# Editing an antibody Fv against a Suttonella ornithocola protein

The target is a predicted membrane protein from Suttonella ornithocola, or possibly one domain of it: MKKMIGFNIALFALGGCAMQHGGTASANQVSEWGLYTYGHEVRVFQPCGSETEWWAEADKEGVSEALEKASMAKAEQVGKPYQAVLAKIRHTLPEKATDGFAESYDAAVTITAVELIEPNGVCRES

The starting Fv, numbered sequentially along each chain, is: VH: QVQLQESGAELVRPGASVKLSCKASGYTDKRDVFNWVKQRPGQGLEWIGNIFPARGKANYNQKFKDKATLTVDKSSNTAYIQLSSPTSEDSAVYYCTRISGFDEYWGQGTTLTVSA VL: DIQLTQSPALMSASPGEKVTMTCSASSSVSKMYWYQQKPRSSPKPWIYLASKLYSGVPARFSGSGSGTSYSLTISSMEAEDAATYYCQQSSSFPATFGGGTKLELK

Structure prediction before any mutation:
Amino acid sequence: MKKMIGFNIALFALGGCAMQHGGTASANQVSEWGLYTYGHEVRVFQPCGSETEWWAEADKEGVSEALEKASMAKAEQVGKPYQAVLAKIRHTLPEKATDGFAESYDAAVTITAVELIEPNGVCRES
Amino acid sequence: QVQLQESGAELVRPGASVKLSCKASGYTDKRDVFNWVKQRPGQGLEWIGNIFPARGKANYNQKFKDKATLTVDKSSNTAYIQLSSPTSEDSAVYYCTRISGFDEYWGQGTTLTVSA
Amino acid sequence: DIQLTQSPALMSASPGEKVTMTCSASSSVSKMYWYQQKPRSSPKPWIYLASKLYSGVPARFSGSGSGTSYSLTISSMEAEDAATYYCQQSSSFPATFGGGTKLELK
């Protein structure tokens, strides 16, 4: 959540992973690992450890290009479409879509950054 | 390789609901998607909507939301489009497509004629 | 909805001529697709992701562009290239097609 620095905490610290919230009213962003799959009418991110599948698109040119290329390259190498690649992305909070391509999915997110791509990696769940 | 077989030409009277089919054979993947495309005589292409067989939910071009109903039978890998209350405006060739990744397959088209 | 405007709507070319047709989008799209359609036939996928040729498409075809401006070029017209060409986008919902460019052999 938020800019981590800049909590307005006078005399008390928040416990745990250091937080309070004082959050702002602006859109929040999350960075997390998940599996990304790209196709003509498919732009899907499945967070690690989740059964949900989100429609995931960048709203700025170039942001998802490496991610898209990684999925396509893996599909070419394997010889089957829709090969998921492991990636850490920054995205907006998931919201249920009421129209568009995303309506077929559990939610929609906007990709704001692609932090890491590990095409042959797996989600770690132990 | 995917092949699409669309149902045969239809001649219907105005108001008589009609359902067209598109059977896909060959390789399939859970993220494949069916699309339906309309082309009136001598005119361009209009995207009607799509349906993901694995998820079963259709997405519609708003222009067709009250006209078309898209369904799929996963066990037979067959997509359907049902057209409600047809008028002469609905007389067209209806194409089914199947997209697998970026590989795109088109059926032969089904001609629908709605009599005057 | 993103409108795709193809220009020209109709054009002719003699064998050997270079052919260029355009597809303009009403707002930016990230990927453009092209289809070839001959009379009494279904459209055939021709170019995907703006510039990649489908298998079986002759090397004289190329695609280029980004943002709101895309083009399809035939480096040297052949008789079999006479067809209607459609551009299509699915970057933004709903997917939309251009109105087509009909290319005739002169």
């Amino acid at each position: 959540m938020k800019k981590m620095i800049g909590f307005n905490i006078a005399l008390f610290a928040l416990g745990g992973c250091a937080m309070q919230h004082g959050g702002t009213a602006s859109a929040n962003q999350v960075s997390e690992w998940g599996l990304y799959t790209y196709g003509h009418e498919v732009r899907v991110f499945q967070p690690c450890g989740s059964e949900t599948e989100w429609w995931a698109e960048a709203d700025k040119e170039g942001v998802s290009e490496a991610l898209e290329k990684a999925s396509m390259a893996k599909a070419e190498q394997v010889g089957k479409p829709y090969q998921a690649v492991l990636a850490k992305i920054r995205h907006t909070l998931p919201e249920k879509a009421t129209d568009g391509f995303a309506e077929s999915y559990d939610a929609a997110v906007t990709i704001t950054a692609v932090e890491l791509i590990e095409p042959n990696g797996v989600c770690r769940e132990s | 390789q995917v092949q699409l077989q669309e149902s045969g030409a239809e001649l219907v009277r105005p108001g008589a609901s009609v359902k067209l089919s598109c059977k896909a054979s060959g390789y399939t993947d859970k993220r494949d998607v069916f699309n339906w495309v309309k082309q009136r005589p001598g005119q361009g292409l209009e995207w009607i909507g799509n349906i993901f067989p694995a998820r079963g939910k259709a997405n519609y071009n708003q222009k067709f939301k009250d006209k078309a109903t898209l369904t799929v039978d996963k066990s037979s890998n067959t997509a359907y489009i049902q057209l409600s209350s047809p008028t002469s405006e609905d007389s067209a060739v209806y194409y089914c497509t199947r997209i697998s990744g970026f590989d795109e397959y088109w059926g032969q088209g089904t001609t629908l004629t709605v009599s005057a | 909805d993103i409108q795709l405007t193809q220009s020209p709507a109709l054009m002719s070319a003699s064998p050997g001529e270079k052919v260029t047709m355009t597809c303009s989008a009403s707002s930016s799209v990230s990927k453009m697709y092209w289809y070839q359609q001959k009379p009494r036939s279904s459209p055939k996928p021709w170019i995907y992701l703006a510039s990649k040729l489908y298998s079986g498409v002759p090397a004289r075809f190329s695609g280029s562009g980004s943002g709101t401006s895309y083009s399809l070029t035939i480096s040297s017209m052949e008789a079999e290239d006479a067809a209607t060409y459609y551009c299509q986008q699915s970057s933004s919902f709903p997917a939309t097609f251009g109105g087509g460019t009909k290319l005739e052999l002169k």

All structures and outcomes here are computed predictions, and none has been tested experimentally.

## The Phe101 patch and heavy CDR3

In the first round, with heavy N59W + light F93S, predicted binding comes out weaker than for the starting design. Heavy Asn59 hydrogen-bonds to target Ser104; tryptophan gives that up to lie against target Asp99, Gly100, Phe101 and Glu103. Light Phe93 covers target Gly100 and Phe101, whereas serine reaches only the glycine. The added bulk may not repay a lost hydrogen bond and a lost aromatic contact.

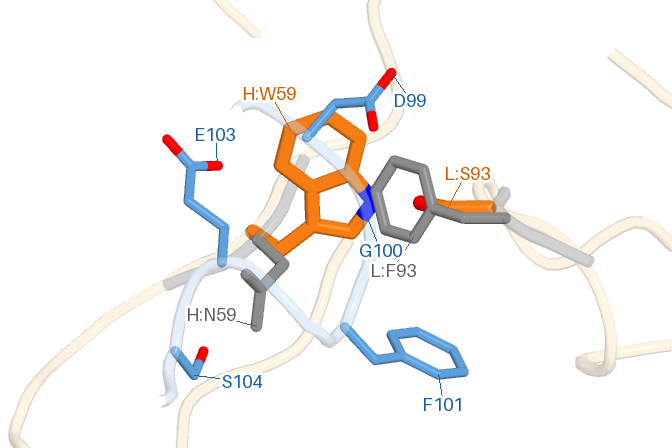
Heavy N59W + light F93S near target Gly100, Phe101, Glu103 and Ser104, with old side chains gray, new ones orange and target residues blue. Throughout, dashed lines are the polar contacts of just the one model drawn; a bond that most other predictions lack is treated as absent in the text.

Relative to the starting design, heavy S100I + F102Y makes the modelled interaction much weaker. Heavy Ser100 only grazes target Pro81 and Tyr82, and isoleucine settles against the proline. Tyrosine at heavy 102 keeps the phenylalanine's partners, target Tyr38, Gly39, His40 and Met72. The contacts do not explain so large a drop.

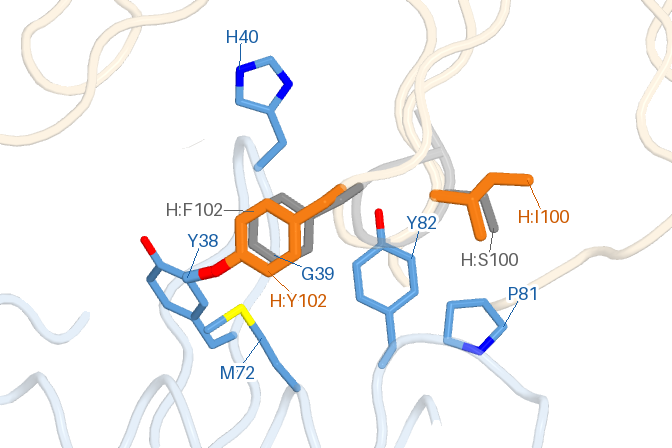
Heavy S100I + F102Y with target Tyr38, Gly39, His40, Met72, Pro81 and Tyr82.

## Around target Glu53 and Ser104

The heavy R55Y + light L49W variant is predicted to bind less strongly than the starting design. Heavy Arg55, in CDR2, forms salt bridges with target Glu53 and Asp106 and hydrogen-bonds to the backbone of target Ser104. Tyrosine offers a neutral hydrogen bond to Glu53 and stays against target Tyr105. At light 49, tryptophan extends the leucine's contact with target Met72 to Tyr38, Glu68 and Lys69. Losing a positive charge beside two carboxylates plausibly outweighs that extra surface.

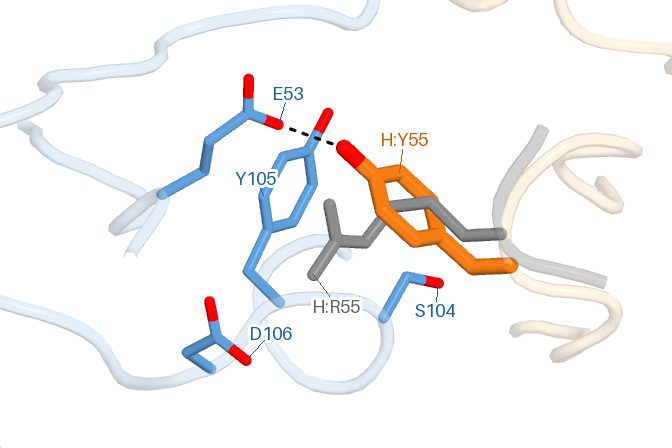
Heavy R55Y with target Glu53, Ser104, Tyr105 and Asp106.

Computed affinity after heavy D32I + R55N stands far below that of the starting design. The variant cannot be placed reliably on the target, so its contacts are unknown. Heavy Asp32 only brushes target Tyr82, though it might help shape its own loop. Asparagine at heavy 55 is short and neutral, and could not replace the arginine's salt bridges.

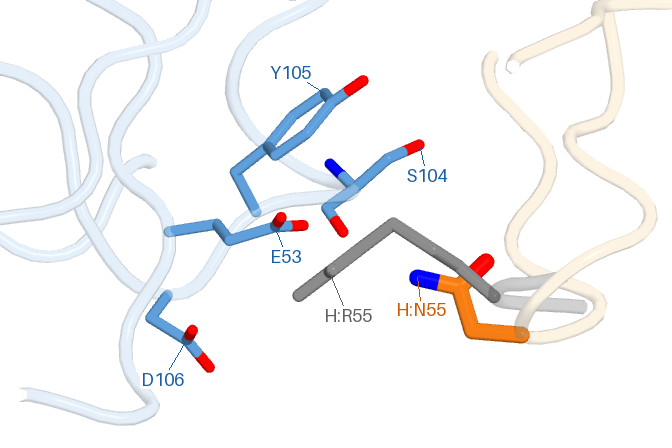
Heavy R55N, laid onto the earlier design's pose, with target Glu53, Ser104, Tyr105 and Asp106.

With heavy R31Y + N59L, the modelled complex seems more tightly bound, and this becomes the best design so far. Heavy Arg31, in CDR1, lies against target Thr37, Val42 and Tyr82 and forms a salt bridge with target Glu53. Tyrosine keeps that packing and the backbone hydrogen bond to Tyr82, and meets Glu53 with a hydrogen bond instead. A ring may suit this partly nonpolar surface. Leucine at heavy 59 trades the bond to target Ser104 for contact with target Phe101 and Glu103. Either edit could supply the gain.

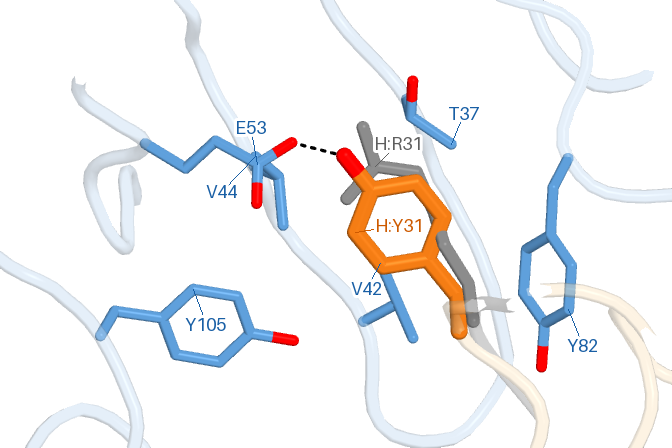
Heavy R31Y with target Thr37, Val42, Val44, Glu53 and Tyr82.

With heavy R55F + light F93L, predicted binding comes out weaker than for the best design so far. Phenylalanine at heavy 55 can make neither the salt bridge to target Glu53 nor the bond to the backbone of target Ser104, and hardly reaches either residue. Leucine at light 93 still covers target Gly100 and Phe101. Elsewhere, light Lys31 loses its salt bridge to target Glu68. Removing the arginine looks the likelier cause, though it is never changed alone.

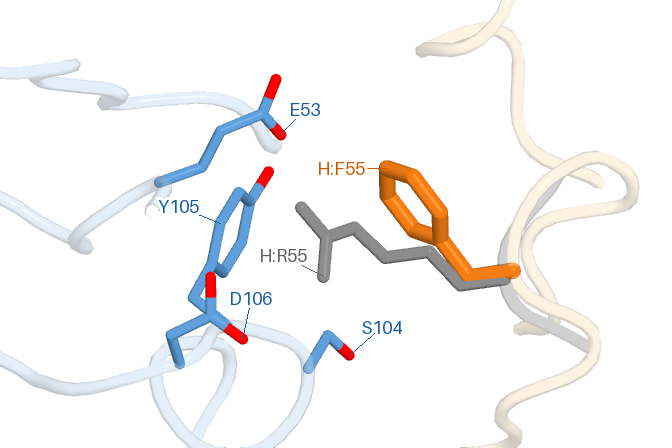
Heavy R55F with target Glu53, Ser104, Tyr105 and Asp106.

## The Pro81–Tyr82 loop and its neighbours

Relative to the best design so far, heavy D29Y + light A95P makes the predicted interaction stronger, and both edits are carried forward. Heavy Asp29 touches only target Tyr82, while tyrosine spreads across target Lys80, Pro81 and Tyr82. Light Ala95 falls almost short of target Phe101, but proline rests against it, even as heavy Trp47 loses that contact. Both edits pair a proline with an aromatic ring, generally a favorable arrangement, and either may help.

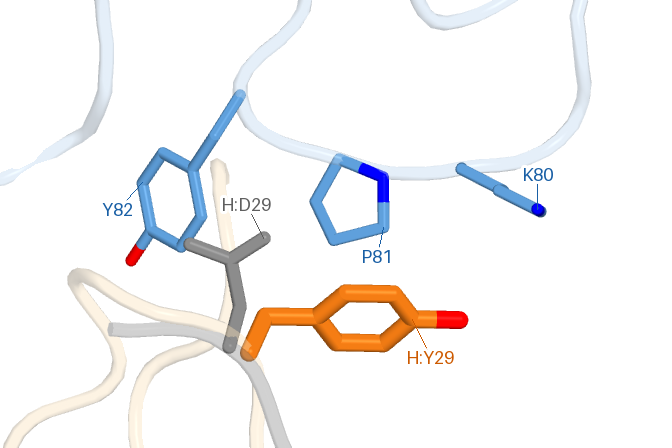
Heavy D29Y with target Lys80, Pro81 and Tyr82.

The heavy Y29F + Y31N variant is expected to bind about as strongly as the best design so far, and is not kept. Phenylalanine at heavy 29 covers the same target residues, suggesting that the hydroxyl matters little. Asparagine at heavy 31 gives up target Thr37, Val44 and Glu53, but retains target Val42 and Tyr82, including the backbone bond to the latter. New packing by heavy Val33 and Phe52 may compensate, or the large ring may be dispensable.

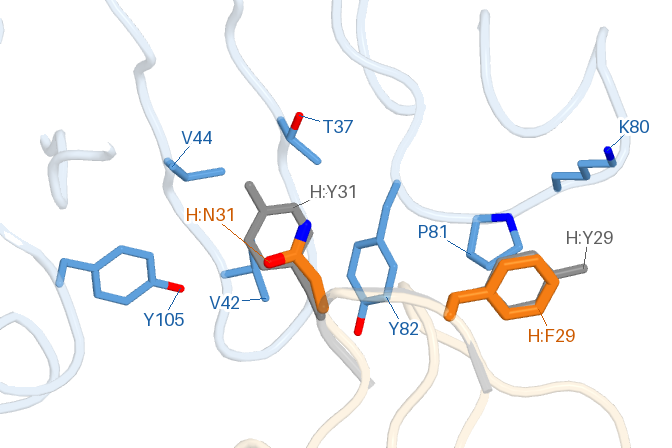
Heavy Y29F + Y31N with target Thr37, Val42, Val44, Lys80, Pro81 and Tyr82.

Predicted affinity after heavy V33N + G101V stands below that of the best design so far. Heavy 33 just skims target Glu41 with either side chain. Heavy Gly101, however, uses its backbone to hydrogen-bond to target Tyr82 and to the backbone of target His40. Valine loses both bonds and touches target Met72 instead, while heavy Tyr31 loses its backbone bond to Tyr82. A side chain here probably prevents the close approach that glycine allows.

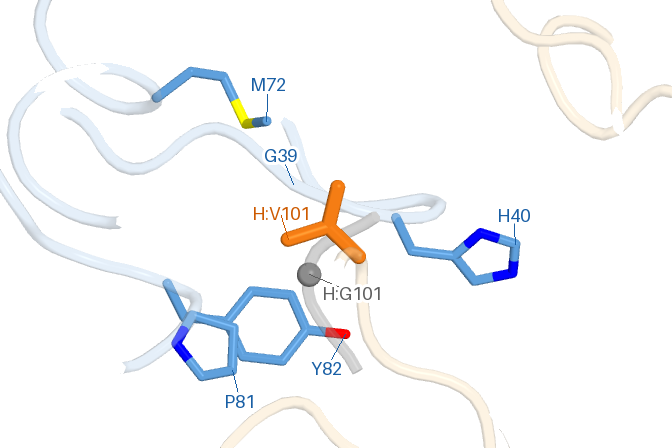
Heavy G101V with target Gly39, His40, Met72, Pro81 and Tyr82.

## Heavy CDR2 and target Gly100 to Ser104

With heavy F52N + L59N, the computed complex seems more tightly bound, making this the best design so far. Heavy Phe52 leans on target Ser104, and its replacement has no lasting target contact. Heavy 59 returns to asparagine, which hydrogen-bonds to Ser104 and now also to the backbone of target Gly100 and Phe101, bonds that leucine cannot make. Heavy Trp47 regains Phe101, and heavy Lys57 bonds to the backbone of target Glu103. The smaller residue at 52 may let this polar network form, since the starting Asn59 bonded only to Ser104.

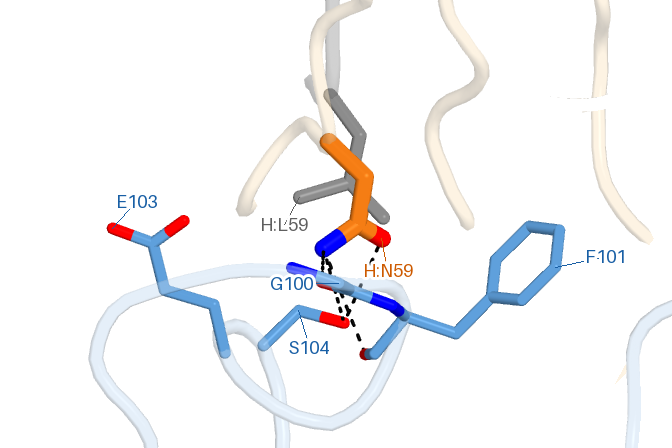
Heavy L59N with target Gly100, Phe101, Glu103 and Ser104.

## Around target His40, Glu41 and Tyr82

With heavy V33F + S100D, predicted binding comes out far weaker than for the best design so far. Heavy Val33 now sits against target Glu41, whereas phenylalanine makes only glancing contact with target Glu41, Val42 and Tyr105. Aspartate at heavy 100 stays as marginal to target Pro81 and Tyr82 as serine is. Heavy Ile99 loses Glu41, and light Lys31 comes close to the like-charged target Arg43. These shifts suggest a disturbed fit without showing which edit causes it.

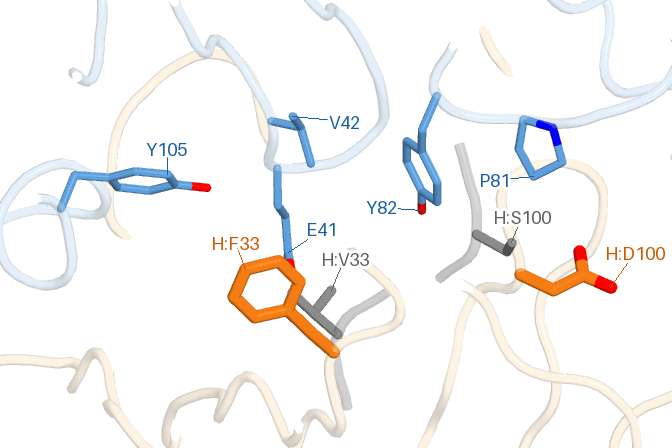
Heavy V33F + S100D with target Glu41, Val42, Pro81, Tyr82 and Tyr105.

Relative to the best design so far, heavy D32N + I99Q makes the modelled interaction much weaker. Asparagine at heavy 32 touches target Tyr82 more than aspartate does. Heavy Ile99 packs against target His40 and Glu41; glutamine adds a hydrogen bond to the histidine but leaves the glutamate. Heavy Val33 also loses Glu41, and heavy Tyr31 its backbone bond to Tyr82. A flexible polar chain may fill this space less well than isoleucine, or the CDR1 loop may depend on heavy Asp32.

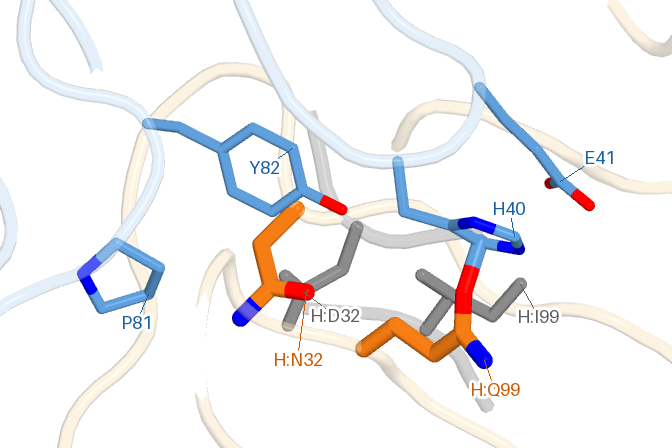
Heavy D32N + I99Q with target His40, Glu41, Pro81 and Tyr82.

The heavy Y31F + G101P variant is predicted to bind far less strongly than the best design so far. Phenylalanine at heavy 31 keeps the ring's packing but loses the hydrogen bonds to target Glu53 and Tyr82. Proline at heavy 101 touches target Met72, Pro81 and Tyr82, yet loses the glycine's backbone bonds to target His40 and Tyr82. Heavy Phe102 slides from target Tyr38 and Gly39 toward Ala75 and Glu76. Proline has no backbone NH and restricts loop shape, making it the likelier cause.

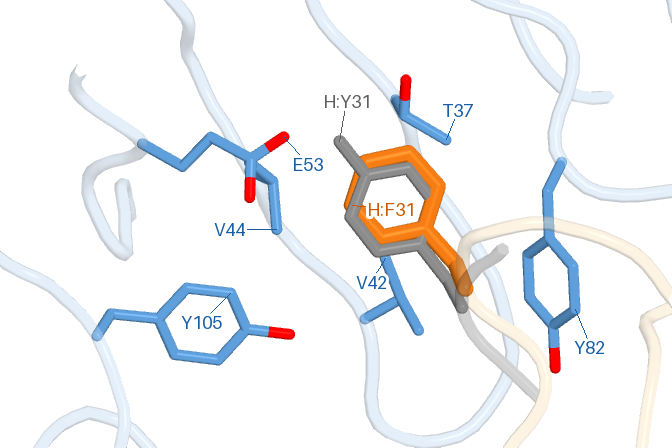
Heavy Y31F with target Thr37, Val42, Val44, Glu53 and Tyr82.

Computed affinity after heavy Y31F + V33H stands about level with that of the best design so far, which stays in place. Phenylalanine again lacks the bond to target Glu53, but here the backbone bond to target Tyr82 survives. Histidine at heavy 33 replaces the valine's packing on target Glu41 with a hydrogen bond. Unless that masks a cost, the hydroxyl at heavy 31 is dispensable, which adds to the suspicion on proline in the previous round.

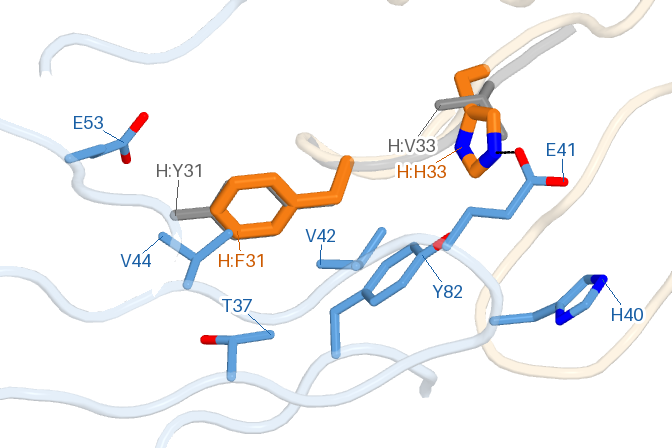
Heavy Y31F + V33H with target Thr37, His40, Glu41, Val42, Glu53 and Tyr82.

With heavy I99G + light S90E, the predicted complex seems much more loosely bound than the best design so far. Glycine at heavy 99 keeps the backbone bond to target Tyr82 but abandons the packing on target His40 and Glu41. Glutamate at light 90 preserves the serine's bond to His40 and gains a salt bridge to target Arg43, but also brings its charge close to Glu41. Heavy Gly101 loses its bond to His40. A cavity and charge repulsion could both contribute.

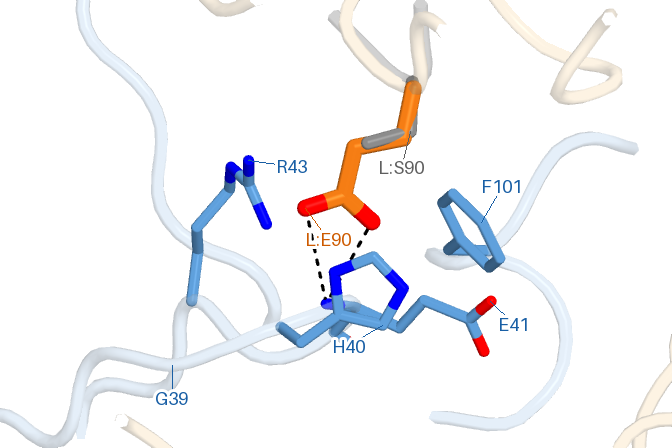
Light S90E with target Gly39, His40, Glu41, Arg43 and Phe101.

## The interface as a whole

The best design overall carries heavy D29Y + R31Y + F52N and light A95P, with heavy 59 back at its original asparagine. It is predicted to bind far more strongly than the start, with a confidently modelled interface.

Its sequence is: VH: QVQLQESGAELVRPGASVKLSCKASGYTYKYDVFNWVKQRPGQGLEWIGNINPARGKANYNQKFKDKATLTVDKSSNTAYIQLSSPTSEDSAVYYCTRISGFDEYWGQGTTLTVSA VL: DIQLTQSPALMSASPGEKVTMTCSASSSVSKMYWYQQKPRSSPKPWIYLASKLYSGVPARFSGSGSGTSYSLTISSMEAEDAATYYCQQSSSFPPTFGGGTKLELK

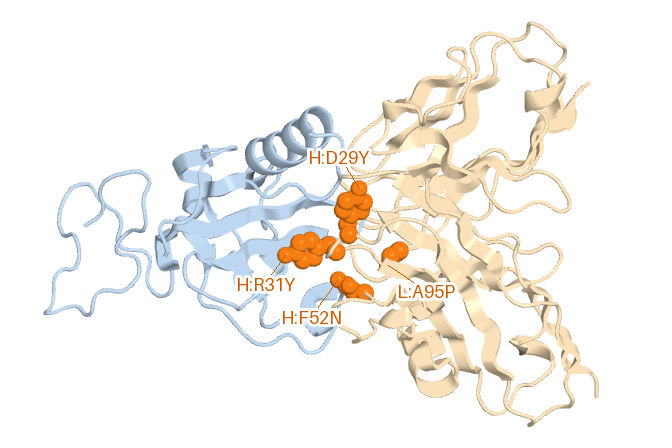
The final complex, with the target pale blue, the binder pale orange and side chains that differ from the start as orange spheres.

At target His40, Glu41 and Tyr82, the predictions favor a close fit from heavy CDR3: glycine at 101 for backbone hydrogen bonds, isoleucine at 99 for packing, a small serine at 100, and phenylalanine at 102 against target Tyr38 and Met72. Neutral polar partners complete this centre, with heavy Asn35 and Asn50 bonding to Glu41 and light Ser90 to His40.

Farther out, they favor an aromatic ring at heavy 29 over target Pro81 and a positive, long-reaching arginine at heavy 55 beside target Glu53. Target Phe101 is best served by light Phe93 and Pro95, with heavy Asn59 bonding to its backbone and the smaller asparagine at heavy 52 nearby. Heavy 31 is more forgiving, accepting tyrosine, phenylalanine or asparagine in variants that retain its backbone bond to target Tyr82.

Because the edits come in pairs, each preference is an inference. The predictions argue against replacing heavy Asp32, Arg55, Ile99 or Gly101, enlarging heavy Ser100, or placing a negative charge beside target Glu41. Extra contact is a poor guide when it costs a salt bridge or the backbone hydrogen bonds at the centre.